# Mutating a minibinder against a polymerase beta nucleotidyltransferase domain

The target is a polymerase beta nucleotidyltransferase domain-containing protein from Pseudomonadota.

Target sequence: MKYGLSVQVIDQLRAVFSRYPDIKLVYLFGSRAAGNFRDGSDIDLAVLAPTMTESAFTALWNEVDSLPLVFKVDCIHFEQLENAALKQKILDSGVKFYPA

Starting binder: SRRHSRAELAEIAEQFRAVADRVIAEAERRPGFDEDAGIRFYLKGRREARDIARAPQLSYRDKQRLLKEMERELDASFAEIAARQ

Predicted complex (target, then binder):
Amino acid sequence: MKYGLSVQVIDQLRAVFSRYPDIKLVYLFGSRAAGNFRDGSDIDLAVLAPTMTESAFTALWNEVDSLPLVFKVDCIHFEQLENAALKQKILDSGVKFYPA
Amino acid sequence: SRRHSRAELAEIAEQFRAVADRVIAEAERRPGFDEDAGIRFYLKGRREARDIARAPQLSYRDKQRLLKEMERELDASFAEIAARQ
Repeated sequence: MKYGLSVQVIDQLRAVFSRYPDIKLVYLFGSRAAGNFRDGSDIDLAVLAPTMTESAFTALWNEVDSLPLVFKVDCIHFEQLENAALKQKILDSGVKFYPA
Repeated sequence: SRRHSRAELAEIAEQFRAVADRVIAEAERRPGFDEDAGIRFYLKGRREARDIARAPQLSYRDKQRLLKEMERELDASFAEIAARQ
């Protein structure tokens, strides 16, 4: 179990990402990456995909949310994020989640 | 094609505002509001808005606009809260 997540959960998320070739990298960030998460903490993922269209990202978002997970997943399209503090936090302390 | 009425879009916009107002009120009550708290509350607002943002009747252009408006409001409010510390 990594970041409080089973291999099954990790594999389900990575399988979705593998269907979107525009994705260059996915960072895990937030409490799970920092190691200070609680039971039921959200899974925070930053998707680095400079050429991905907004419609493709919406499709990705819907696919992730349809997974039968007990956790809520927040997927952020990194290149569209305007919050400078969060962008820097992701770059400084994010953990490579995808590709494996 | 046109998938949303003006009334429906206005109702969805009000739902985003309600999320922002609720999250800002919670942030106002937090003692010692620093940059990390600002990030956590920003992410909380995004998560609470998730089901609204996924509404199948929204075009992705309307979704992006409404979400960015909420996110900018959160950023401004949290900067103000932090400045009062």

All structures and binding effects here are computed rather than measured.

## Round 1: I39W

Binder Ile39, on helix 2, rests against target Ala85, Leu86 and Lys89. Tryptophan is predicted to be deleterious, so the starting design remains the parent. The variant has no reliable binding pose, perhaps because an indole is too bulky here.

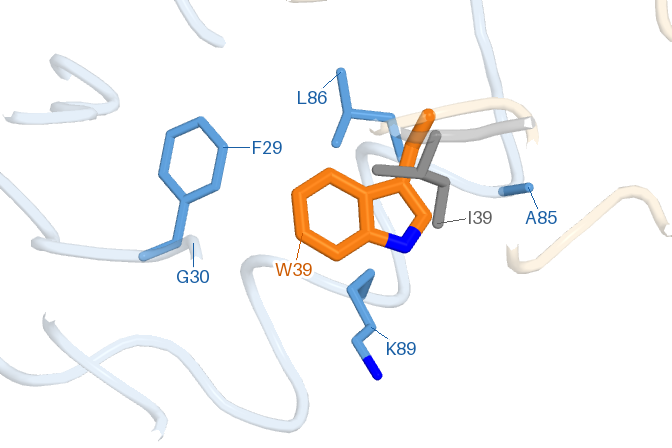
I39W near target Ala85, Leu86 and Lys89, with the old side chain gray, the new one orange and target residues blue. Only one of the repeated predictions is pictured each time, with dashes for its possible hydrogen bonds; the text counts only contacts that most of the models share.

## Round 2: Y42A+R50P+L67V

Binder Tyr42 covers target Leu81, Asn83 and Leu86. Binder Arg50 meets target Trp61 and hydrogen-bonds to the Val73 backbone, while binder Leu67 grazes that tryptophan. The set is predicted to be strongly deleterious, with no dependable pose. Proline probably disrupts helix 2, though alanine also removes packing surface.

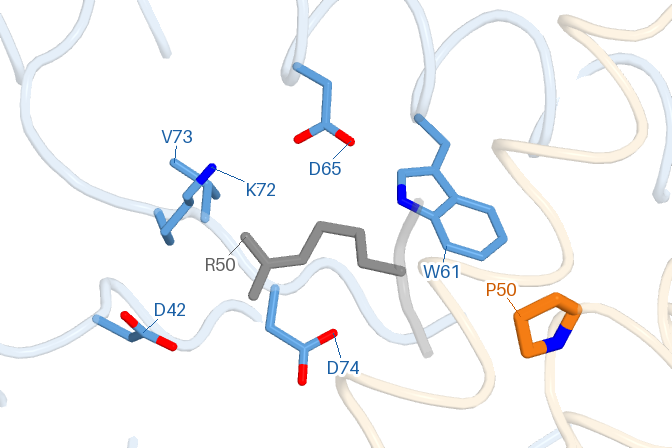
R50P overlaid on the parent's pose, near target Trp61 and Val73.

## Round 3: K68L

On helix 3, binder Lys68 hydrogen-bonds to the backbone of target Gln80. This mutation alone is predicted to be strongly deleterious. Placement becomes uncertain, plausibly because leucine cannot make that polar contact.

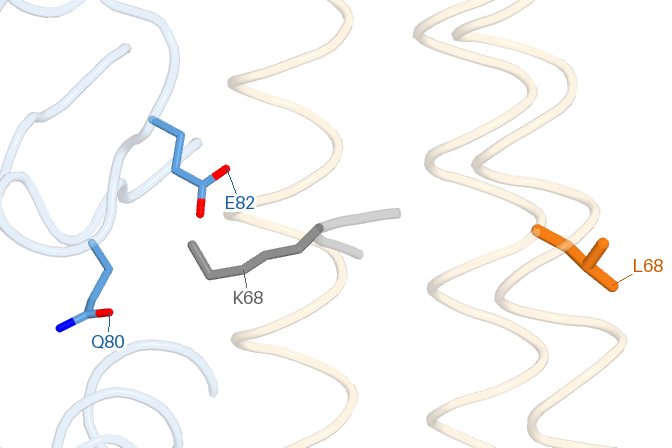
K68L overlaid on the parent's pose, beside target Gln80 and Glu82.

## Round 4: R47K+Y60K+K68Y

Binder Arg47 forms salt bridges with target Asp42 and Asp44, Tyr60 lies against target Glu54 and Ser55, and Lys68 bonds to target Gln80. The predicted effect is deleterious. Lys47 keeps the bridges, but Lys60 only brushes target Thr58, and Tyr68 trades the hydrogen bond for packing against target Glu82. The latter two mutations look the likelier causes.

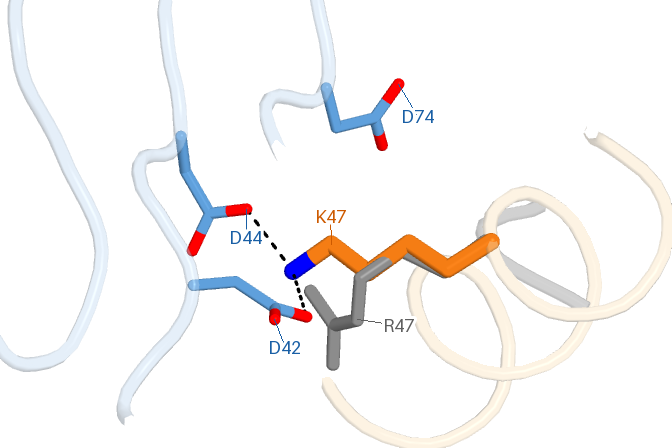
R47K with target Asp42, Asp44 and Asp74.

## Round 5: Y42L+R47L+D75H

Binder Tyr42 sits on the target's Leu81/Leu86 patch, Arg47 pairs with target aspartates, and Asp75 hydrogen-bonds to target Asn83. Together the mutations are predicted to be strongly deleterious. No trustworthy pose emerges, and losing a positive charge beside acidic residues may contribute.

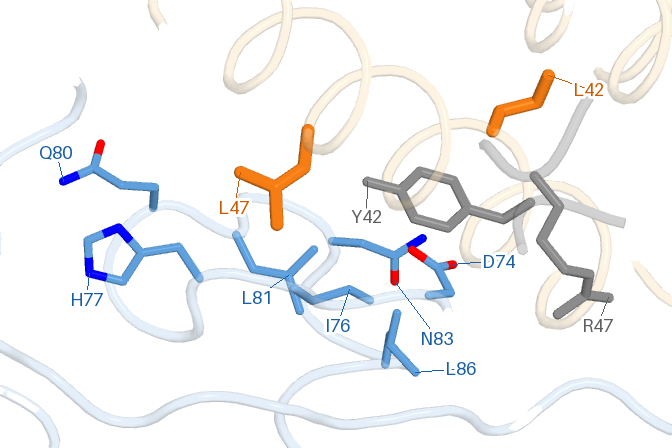
R47L and Y42L overlaid on the parent's pose, with target Asp74, Leu81 and Leu86.

## Round 6: Y42F+E69R+A82M

Binder Tyr42 contacts the target's leucine patch, whereas binder Glu69 and Ala82 have no lasting partners across the interface. The combination is predicted to be strongly deleterious. It cannot be docked with confidence, and the contacts do not reveal which mutation is responsible.

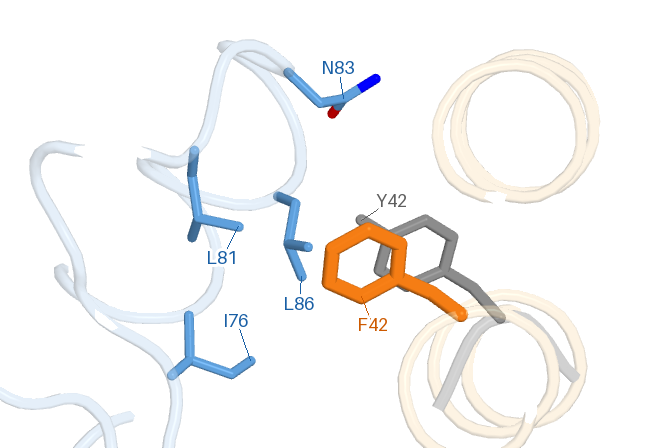
Y42F among target Ile76, Leu81, Asn83 and Leu86.

## Round 7: L43E+R47K+R50L

Binder Leu43 leans on target Phe29, Arg47 on target Asp42, and Arg50 on target Trp61. A strongly deleterious effect is predicted, with no settled pose. A carboxylate against a phenyl ring is probably costly, and leucine lacks arginine's hydrogen-bonding groups.

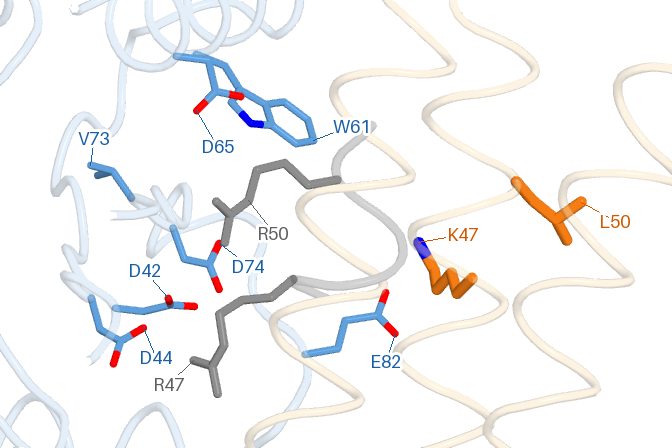
R50L and R47K overlaid on the parent's pose, near target Asp42, Asp44 and Trp61.

## Round 8: Q64R+K68I+D75L

Binder Gln64 skims target Glu54, while Lys68 and Asp75 hydrogen-bond to target Gln80 and Asn83, respectively. These mutations are predicted to be strongly deleterious. The pose is unresolved, and by analogy with K68L, isoleucine at 68 may be enough to explain the loss.

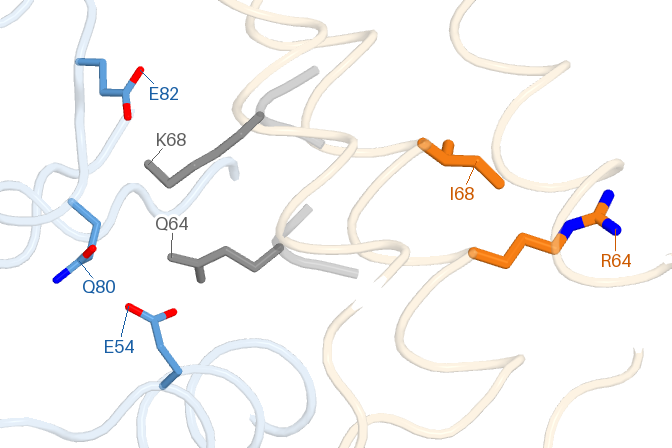
Q64R and K68I overlaid on the parent's pose, with target Glu54, Gln80 and Glu82.

## Round 9: Y42F+K63Y+D75L

Binder Tyr42 occupies the target's leucine patch, Lys63 hardly reaches target Trp61, and Asp75 bonds to target Asn83. The set is predicted to be beneficial and becomes the parent.

Phe42 keeps the tyrosine's partners, Tyr63 packs against target Trp61, and Leu75 against target Asn83. Binder Tyr60 also gains target Phe57 and Trp61. Better aromatic packing plausibly outweighs the loss of binder Arg46's hydrogen bond to the target Cys75 backbone and Arg47's bridge to target Asp44. No single mutation can take the credit.

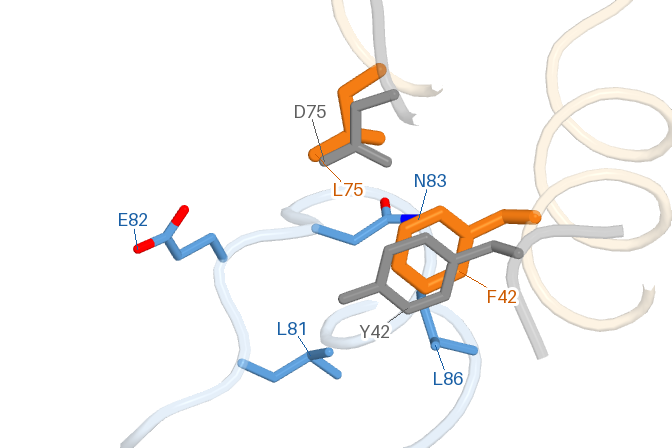
Y42F and D75L with target Leu81, Asn83 and Leu86.

## Round 10: R50Y+D51W+R72N

In this parent, Arg50 only grazes target Val73 and Asp74. Binder Asp51 and Arg72 form salt bridges with target Lys72 and Glu82, respectively. The trio is predicted to be strongly deleterious and yields no reliable pose, possibly because those charge pairs are removed.

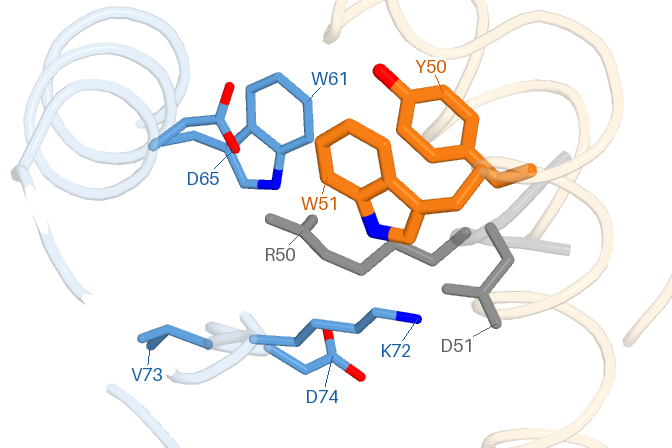
R50Y and D51W overlaid on the parent's pose, near target Lys72, Val73 and Asp74.

## Round 11: R50E+Y60Q+K68R

Binder Tyr60 nestles against target Phe57, Thr58 and Trp61, while binder Arg50 and Lys68 make only glancing contacts. Predictions rate the set strongly deleterious and leave its placement unclear. Glutamine may sacrifice aromatic packing, and nearby target aspartates could repel Glu50.

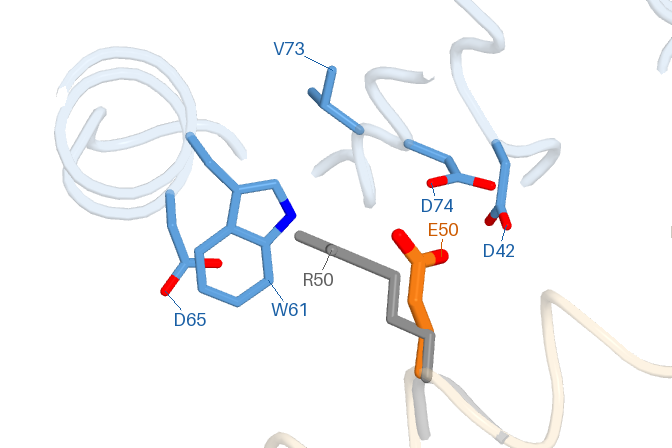
R50E overlaid on the parent's pose, with target Trp61, Asp65 and Asp74.

## Round 12: I39L+F42Y+R50Y

Binder Ile39 and Phe42 share target Leu86, and Arg50 lightly touches target Val73 and Asp74. The result is predicted to be strongly deleterious.

The binder adopts a different pose. Leu39 loses target Ala85 but adds Phe29 and Ile90, Tyr42 meets target Ile76 and Leu81, and Tyr50 contacts target Trp61 and hydrogen-bonds to Asn62. These contacts apparently do not compensate for leaving the parent's arrangement.

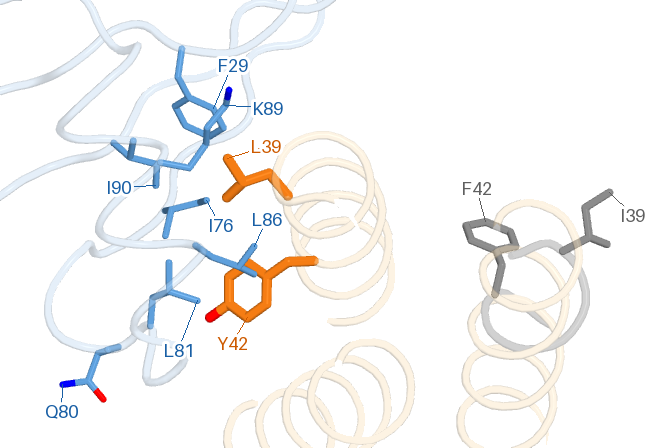
I39L and F42Y with the parent overlaid on the variant's pose, near target Phe29, Leu81 and Leu86.

## Round 13: R50Y

Binder Arg50, loosely touching target Val73 and Asp74, now changes alone. Tyrosine is predicted to be beneficial and is carried forward. It lies against target Lys72 and hydrogen-bonds to the Val73 backbone, probably securing a loose spot. This suggests that the losses in rounds 10 and 12 depend on the accompanying mutations.

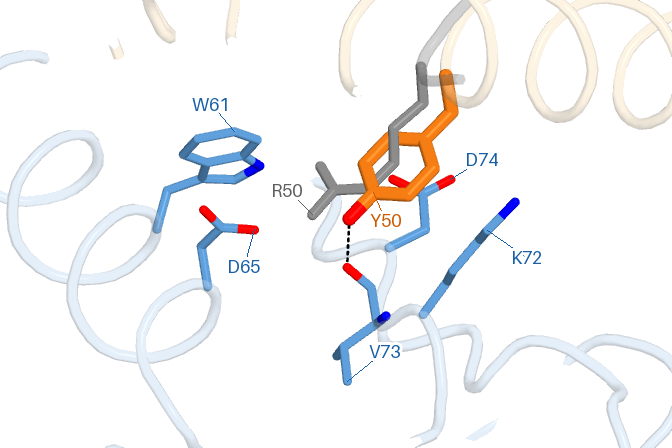
R50Y beside target Lys72, Val73 and Asp74.

## Round 14: M70F

Binder Met70, on helix 3, has no persistent target contact. Phenylalanine is predicted to be strongly deleterious, and no convincing pose remains. Interface contacts do not explain this, though a rigid ring might disturb the binder's own packing.

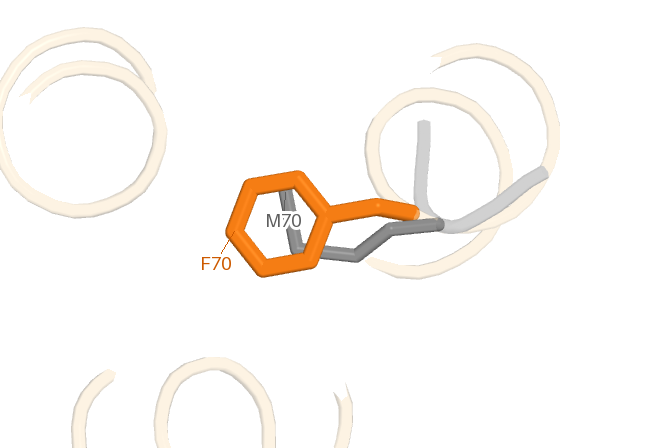
M70F, with no target residue close enough to draw.

## Round 15: L66I

Binder Leu66, a helical turn from Met70, also lacks a steady target partner. The swap is predicted to be strongly deleterious. Ile66 gains no partner either, but binder Phe42 loses target Leu81 while Arg47 gains a bridge to target Asp42. A beta-branched side chain may shift the helices against each other.

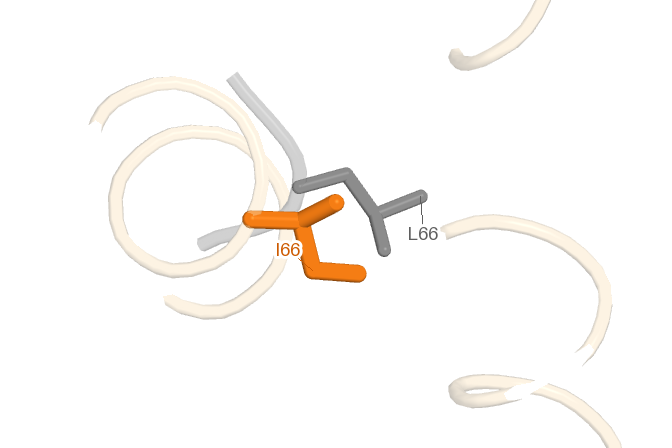
L66I, with no target residue within drawing range.

## Round 16: D21E+R30E+Y50R

Binder Asp21 on helix 1 and Arg30 in a loop make no stable target contacts, while Tyr50 engages target Lys72 and Val73. The combination is predicted to be beneficial, making it the new parent.

The restored Arg50 now packs against target Trp61 and forms a salt bridge with Asp65, unlike its loose state before round 13. The other mutations may help position it, so the preference at 50 seems to depend on context.

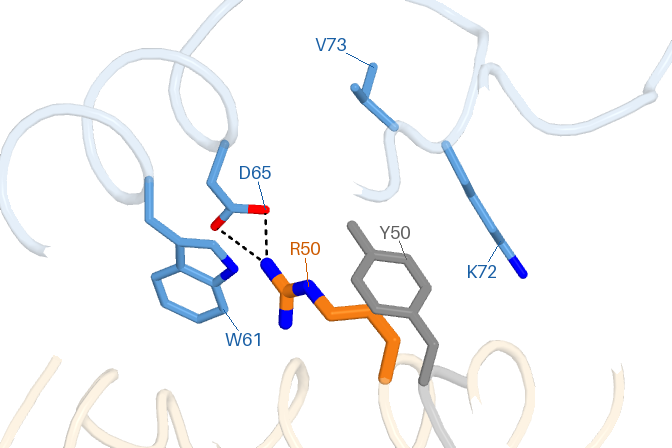
Y50R with target Trp61, Asp65, Lys72 and Val73.

## Round 17: Y63F

Binder Tyr63 rests on target Trp61. Removing its hydroxyl is predicted to be deleterious. Phe63 still meets the same tryptophan, so the contacts leave the difference unexplained.

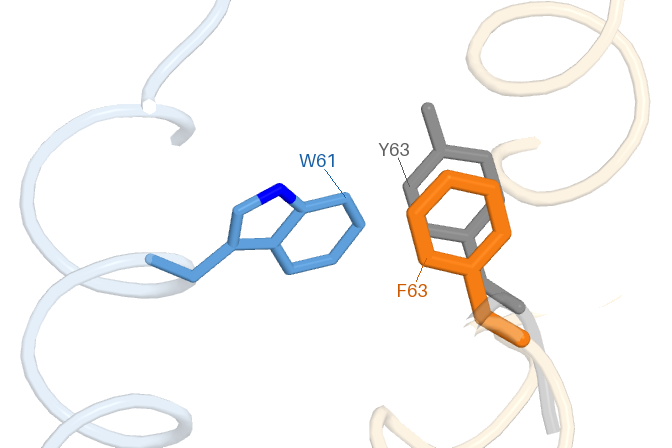
Y63F beside target Trp61.

## Round 18: E35W+R47N+Y63W

Binder Glu35, Arg47 and Tyr63 touch target Ala85, Asp42 and Trp61, respectively. The predicted outcome is strongly deleterious, without a credible pose. The tryptophans may crowd the interface, and asparagine removes a charge near an acidic surface.

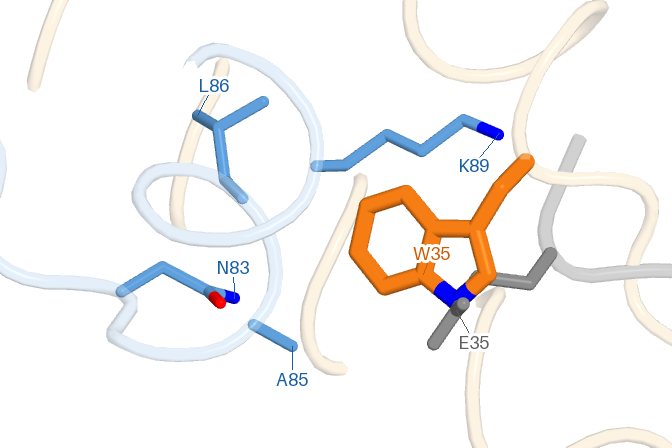
E35W near target Asn83, Ala85, Leu86 and Lys89.

## Round 19: L43W+R50K+K68Q

Binder Leu43 contacts target Phe29, Arg50 engages target Trp61 and Asp65, and Lys68 bonds to target Gln80. This set is predicted to be strongly deleterious.

Trp43 adds target Ile76 and Leu86, possibly displacing binder Phe42, which loses target Leu81 and Asn83. Lys50 exchanges the arginine's contacts for a hydrogen bond to the target Val73 backbone, and Gln68 has no steady partner.

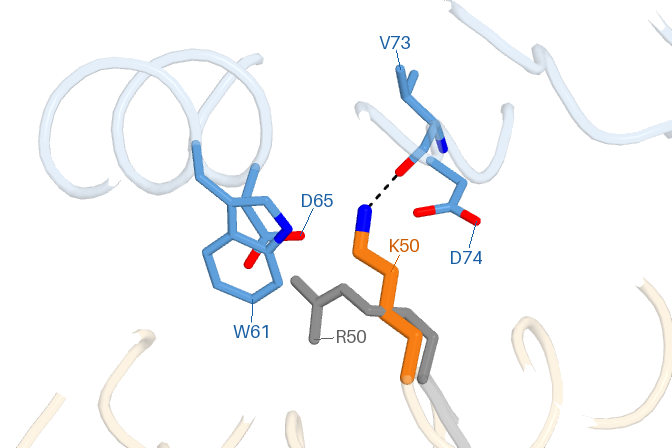
R50K with target Trp61, Asp65 and Val73.

## The resulting design

The best design comes from round 16 and carries D21E+R30E+Y42F+K63Y+D75L. Its modelled interface is confident, and its predicted binding is far better than the starting design's.

Final binder: SRRHSRAELAEIAEQFRAVAERVIAEAEREPGFDEDAGIRFFLKGRREARDIARAPQLSYRDYQRLLKEMERELLASFAEIAARQ

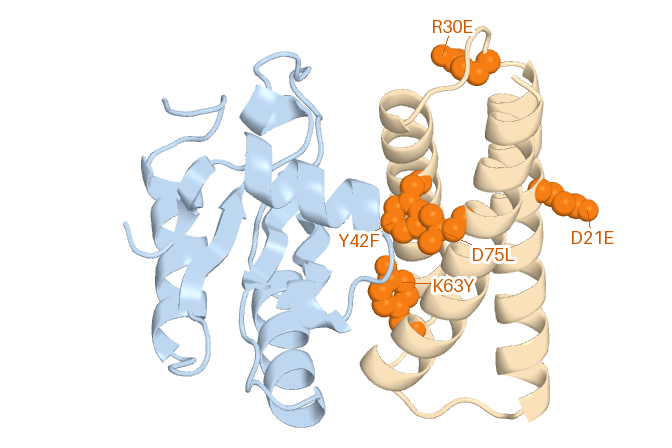
The final complex, with the target pale blue, the binder pale orange and side chains that differ from the start as orange spheres.

## What this target wants

The predictions favor moderately sized hydrophobic side chains on binder helix 2, with Ile39, Phe42 and Leu43 covering target Phe29, Leu81, Ala85 and Leu86. On helix 3, they favor Tyr60 and Tyr63 around target Trp61 and accommodate Leu75 against target Asn83.

Complementary charges surround this packing. Binder Arg46 pairs with target Asp74, Arg50 and Arg54 with target Asp65, Arg61 with target Glu54, and Arg72 with target Glu82. Binder Asp36 and Asp51 meet target Lys89 and Lys72. Lysine is favored at 68, where it reaches the target Gln80 backbone, while position 50 accepts arginine or tyrosine depending on context.

The predictions disfavor tryptophan at 39, leucine at 68, phenylalanine at 63, and even L66I or M70F, at positions without steady target contact. Proline within helix 2 and acids at 43 or 50 also look risky, though that evidence comes only from combined mutations.